The target is R02472, an uncharacterized protein from Rhizobium meliloti.

Target sequence: MRAAAPALSLLLCCTAPANAQQPEPDCRKAVSQMDLNICADQDYRAADAELNKTYRLVVAAMQATDKELGDIDAAYAGALEALKKAQRAWIGYRDGQCELAGFEARGGSMEPMLVSGCLAELTRKRTAELKELMESAEN

Starting minibinder: MYTEIPLPKGKEFETPLELVLFLVDFIKSKGYRPKHFGSEDEVFRFRIDDKGREFVYKDGKLYLYDPN

The site combines helical target residues, including Leu36, Cys39, Ala40, Glu104, Met110, Met113 and Leu114, with two loops, Cys27 to Ser32 and Arg106 to Ser109. The starting binder meets it with its first helix, a loop, and its second and third strands. All structures and binding outcomes here are computed predictions, not measurements. Every edit is to the binder.

## Trial 1: L21I/V24H/S39M

L21I/V24H/S39M gives a predicted loss in affinity against the starting design. On the binder's helix, Ile21 only grazes target Met113, where leucine sat snugly, and His24 puts a polar ring against hydrophobic target Met110 and Leu114. Binder Met39 still meets target Val31. A poorer helix fit is a plausible cause, and the edits are dropped.

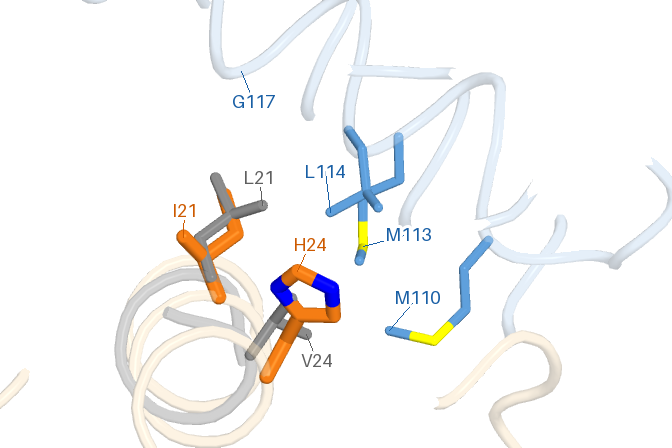
V24H and L21I, with old side chains gray, new ones orange, and target Met110, Met113, Leu114 and Gly117 blue. Here and below, any dashes link polar atoms that lie close in one sampled model; the text goes by what most predictions agree on, which may be fewer bonds.

## Trial 2: L17Y/K35Y

The modeled complex suggests that L17Y/K35Y loosens binding relative to the start. Binder Leu17 nestles among target Leu36, Cys39, Ala40 and Met113. Tyrosine hydrogen-bonds to target Asp43 but gives up Cys39 and Met113. Binder Tyr35 gains backbone hydrogen bonds with target Ser109 and Met110, which may not repay that lost hydrophobic contact. The starting design stays.

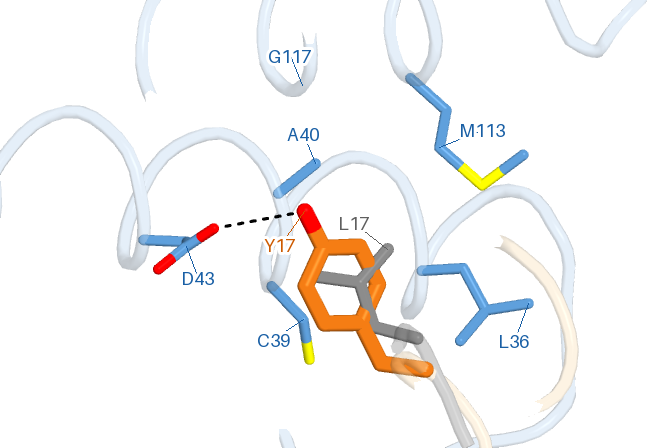
L17Y beside target Leu36, Cys39, Ala40, Asp43 and Met113.

## Trial 3: R33K/P34A

With R33K/P34A, binding is expected to strengthen. The binder's loop loses Arg33's salt bridge to target Glu104 and Pro34's close contact with target Met110. However, binder Phe37 gains a backbone hydrogen bond to target Ser109, and binder Phe46 reaches Met110. A more flexible loop may let the strands settle closer. Both edits carry forward.

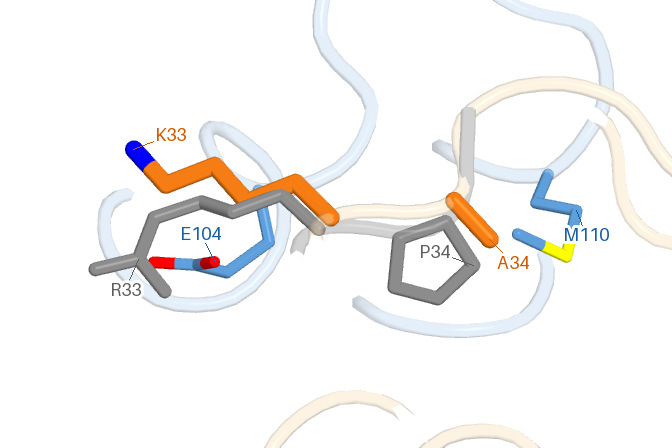
P34A and R33K with target Glu104 and Met110.

## Trial 4: K28R/K33R/H36A

K28R/K33R/H36A is computed to neither help nor hurt appreciably against the best design so far. Both new arginines form salt bridges with target Glu104. Removing binder His36 costs contact with target Gly108 and a hydrogen bond to the Ser109 backbone, while binder Asp25 nears the like-charged target Glu121. Gains and losses may cancel, and nothing is kept.

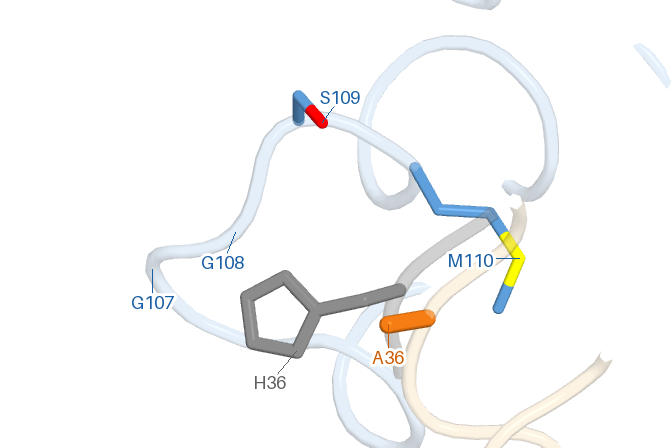
H36A beside target Gly107, Gly108, Ser109 and Met110.

## Trial 5: E40K/E42G

E40K/E42G is a predicted loss for binding and is dropped. Neither position steadily touches the target before or after, so direct contacts do not explain it. Binder Phe37 and Phe46 lose the contacts gained in trial 3, perhaps because the altered charge or flexible glycine shifts the strands.

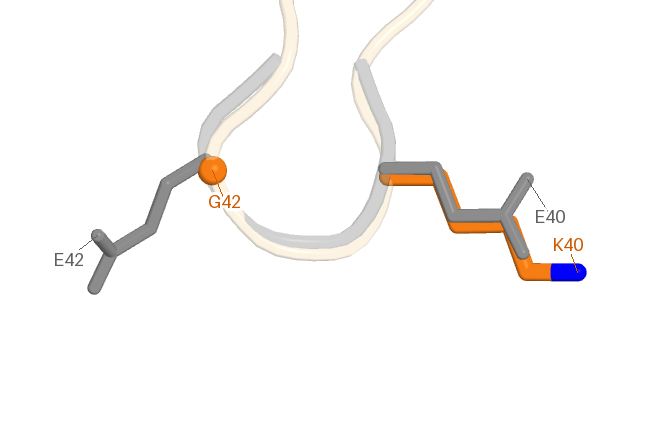
E40K and E42G, with no target residue near enough to draw.

## Trial 6: A34M/K35Y

For A34M/K35Y, the predicted binding outlook is negative. Binder Lys35, on the second strand, lies against target Ala105 and pairs its backbone with target Ser109 and Met110. Here tyrosine holds no steady contact, and neighboring binder His36 lets go of the target loop. Binder Met34 only brushes the surface, as alanine did. Lost strand pairing probably matters, and both edits are dropped.

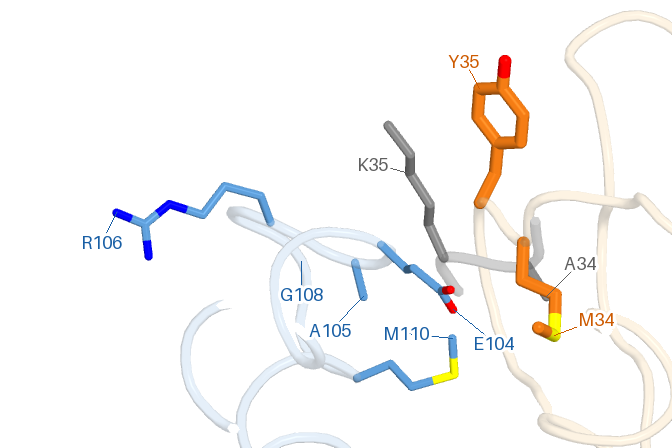
K35Y and A34M with target Glu104, Ala105, Gly108 and Met110.

## Trial 7: L17F/K35T

L17F/K35T gives a large predicted loss in affinity and is discarded. Binder Phe17 loses target Met113, and adjacent binder Pro16 loses target Arg28 and Ala30, suggesting that the ring displaces the helix. Binder Thr35 retains lysine's contacts, though that does not rule out a cost of its own.

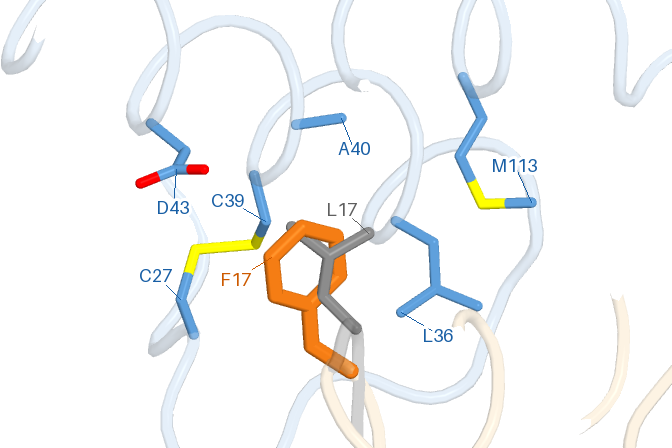
L17F among target Leu36, Cys39, Ala40 and Met113.

## Trial 8: L21R/V24F/K35L

Modeling suggests that L21R/V24F/K35L loosens binding greatly. Binder Arg21 trades hydrophobic contact with target Met113 for a salt bridge to target Asp43. Binder Leu35 keeps the backbone bond to target Ser109 but loses Met110 and Ala105, while binder Phe24 keeps valine's partners. Helix and strand may both suffer, and none of the edits is kept.

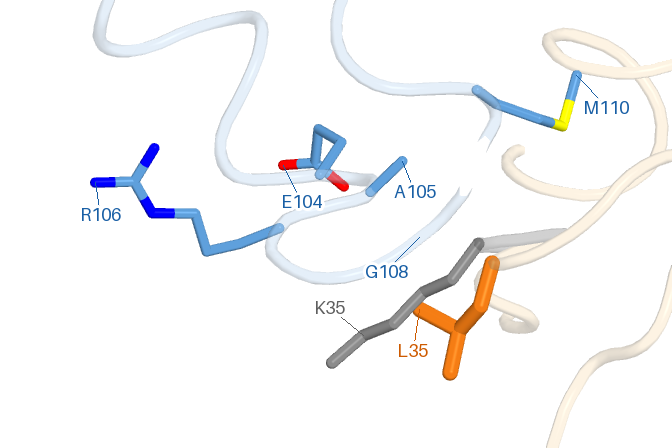
K35L near target Ala105, Gly108 and Met110.

## Trial 9: P16Y/F37V

When P16Y/F37V is applied, binding is expected to weaken. Binder Tyr16 loses proline's contact with target Arg28. The smaller binder Val37 no longer reaches target Leu36, and its backbone hydrogen bond moves from target Ser109 to Gln33. Either edit could spoil the fit, and both are dropped.

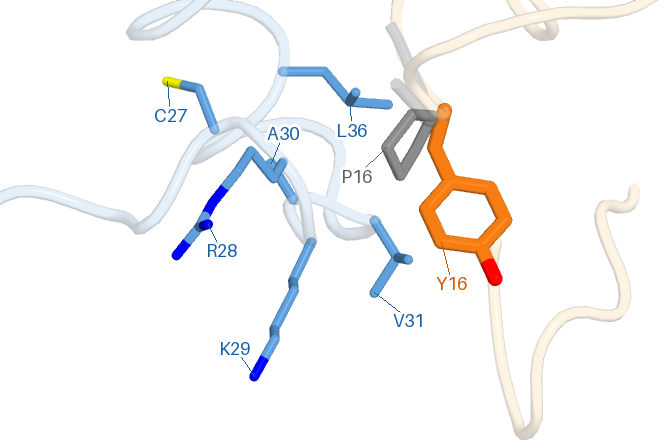
P16Y beside target Arg28, Lys29, Ala30 and Val31.

## Trial 10: V24A/E40K/D50N

V24A/E40K/D50N is computed to help binding. Binder Ala24 only skims target Met110 and Leu114, which valine pressed against, while binder Lys28 now meets target Glu104 and binder Ala34 meets Met110. The smaller side chain may let its neighbors approach. Binder positions 40 and 50 make no steady contact, but removing their negative charges could also contribute. All three edits carry forward.

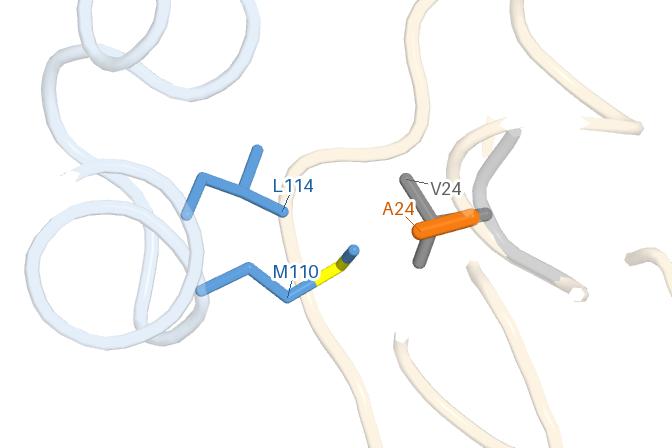
V24A with target Met110 and Leu114.

## Trial 11: L17W/K28H/S39W

L17W/K28H/S39W is a predicted loss for binding. Binder Trp17 spreads to target Cys27 and Asp43 but, like the other aromatics there, loses Met113. Binder Trp39 cannot keep serine's hydrogen bond to the target Val31 backbone. These losses may outweigh binder His28's added contact with target Leu114. The best design so far stands.

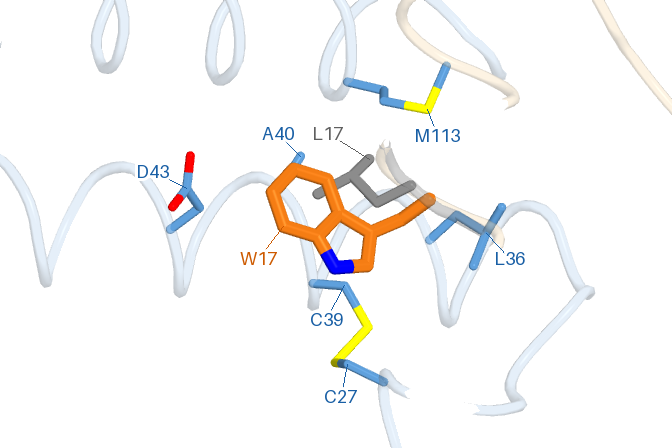
L17W among target Cys27, Leu36, Cys39, Asp43 and Met113.

## Trial 12: A34P/K40E

For A34P/K40E, the predicted outlook is roughly neutral, and neither reversion is kept. Binder Pro34 contacts target Met110 as alanine does, and binder position 40 still lacks a steady partner. Target Glu104 exchanges contact with binder Lys28 for a salt bridge with binder Lys33. Unless their effects cancel, neither Ala34 nor Lys40 seems essential to this binder.

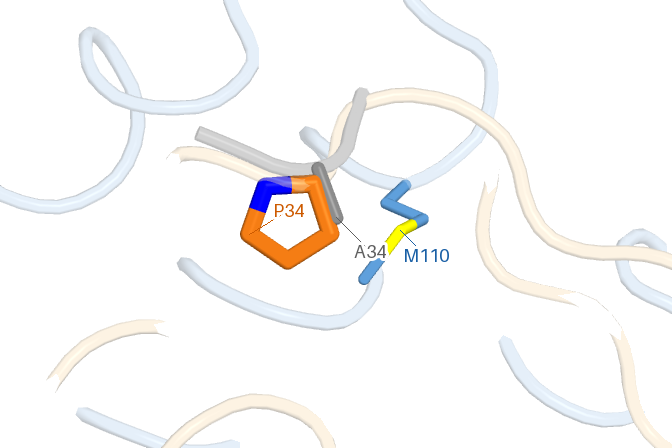
A34P beside target Met110.

## Trial 13: E12T/G38S

E12T/G38S gives a slight predicted gain in affinity, and both edits carry forward. Binder position 12 lies in a loop and position 38 in the second strand. Neither steadily contacts the target before or after, so contacts leave the gain unexplained. Serine may steady the strand better than glycine does.

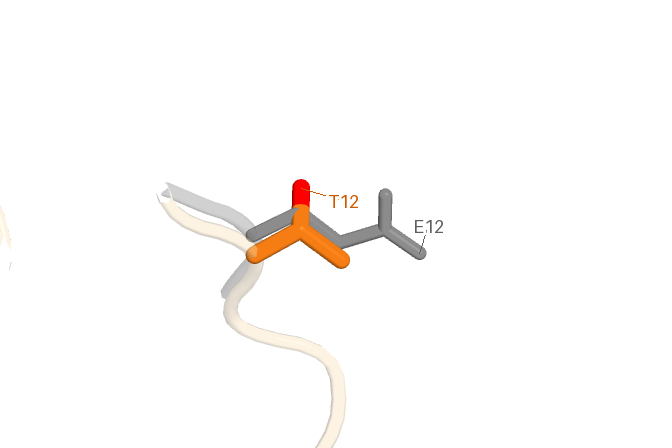
E12T, with no target residue near enough to draw.

## Trial 14: K35S/S39L/F46I

The modeled complex suggests that K35S/S39L/F46I loosens binding sharply. Binder Ser35 loses the backbone pairing with target Ser109 and Met110, and binder His36 and Phe37 lose their bonds to Ser109. Binder Leu39 forfeits the hydrogen bond to target Val31, and binder Ile46 falls short of Met110. The strand appears to lose its grip at both ends, and the edits are discarded.

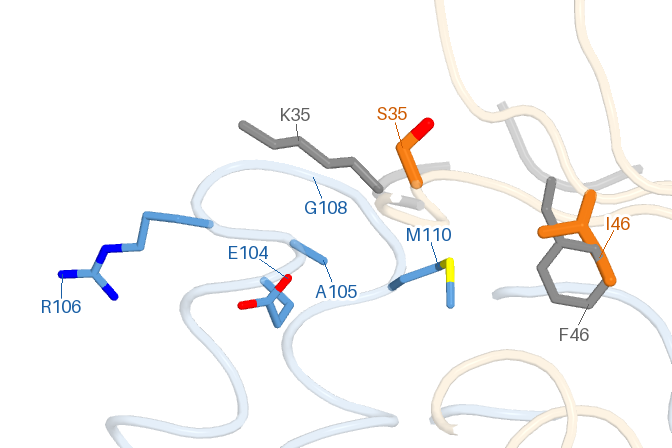
K35S and F46I with target Ala105, Gly108 and Met110.

## Trial 15: L21F/K33R

With L21F/K33R, binding is expected to weaken, so neither edit is kept. Binder Phe21 retains target Met113 and adds Gly117, while binder Arg33, like lysine, makes only glancing contact with target Glu104. The contacts offer no clear explanation.

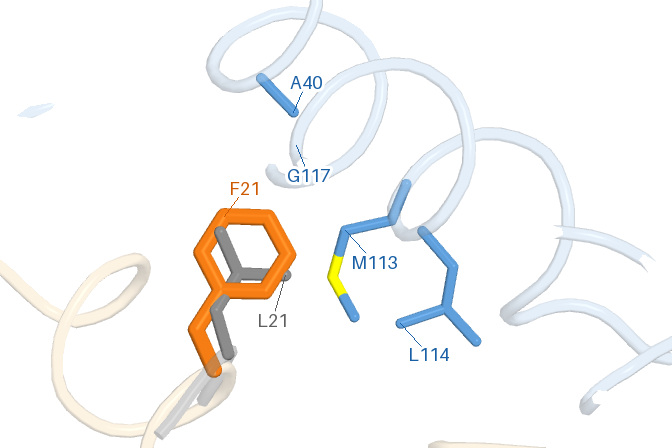
L21F beside target Ala40, Met113, Leu114 and Gly117.

## Trial 16: P16Q/S39Y

P16Q/S39Y is computed to hurt binding and is dropped. Binder Pro16 lies along the target loop from Arg28 to Val31, whereas glutamine keeps only Val31. Binder Tyr39 touches that valine but loses serine's hydrogen bond to its backbone. Compact side chains seem to suit this loop better.

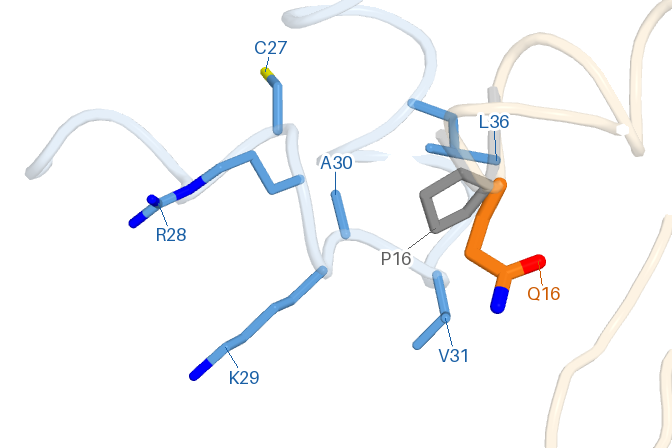
P16Q beside target Arg28, Lys29, Ala30 and Val31.

## Trial 17: L17V/K35S

L17V/K35S is a large predicted loss for binding and is discarded. The shorter binder Val17 no longer reaches target Cys39. Binder Ser35 keeps its backbone pairing this time, but binder His36 and Phe37 again lose their hydrogen bonds to target Ser109. An underfilled hydrophobic patch and a looser strand may both contribute.

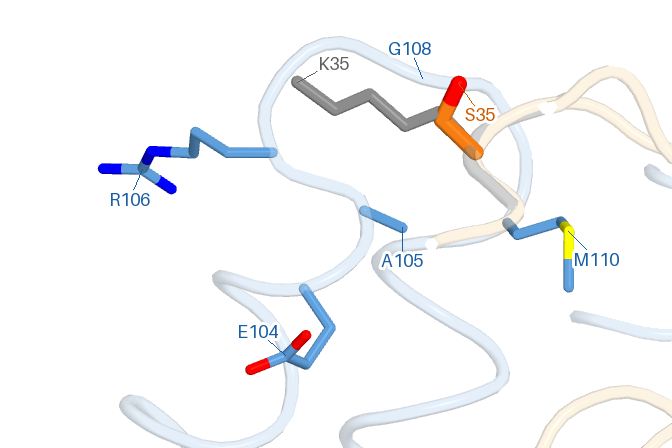
K35S near target Ala105, Gly108 and Met110.

## The final design

The overall best comes from trial 13. It carries E12T/V24A/R33K/P34A/G38S/E40K/D50N and is predicted to bind far better than the start, with a confidently modeled interface.

Final sequence: MYTEIPLPKGKTFETPLELVLFLADFIKSKGYKAKHFSSKDEVFRFRIDNKGREFVYKDGKLYLYDPN

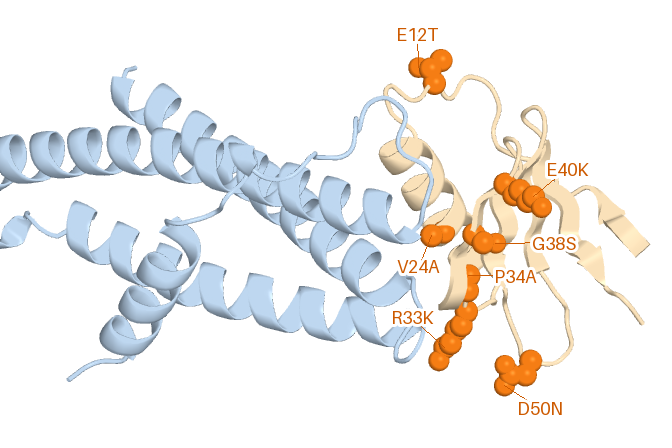
The final complex, with the target pale blue, the binder pale orange, and side chains that differ from the start as orange spheres.

## What the target wants

On the binder's helix, the predictions favor compact, nonaromatic hydrophobic residues: Pro16 against the target's Arg28 to Val31 loop, and Leu17, Val20 and Leu21 over the patch around target Leu36 and Met113. Of the residues tried at binder position 17, only leucine reaches both target Cys39 and Met113. Alanine suffices at binder position 24.

On the binder's strands, they favor Lys35, His36 and Phe37 hydrogen-bonding along target Ser109 and Met110, with a small, polar Ser39 bonding to the target Val31 backbone. Binder Phe37, Phe44 and Phe46 supply aromatic cover for target Leu36, Val31 and Met110 respectively.

Because edits always come in groups, single-position lessons remain inferences. Still, the predictions argue against replacing binder Lys35, which is changed in every large loss, and against aromatics at binder position 17, substitutes for Leu21, or bulk at positions 16 and 39. Added salt bridges to target Glu104 or Asp43 bring no evident benefit when hydrophobic fit or strand hydrogen bonds are lost along the way.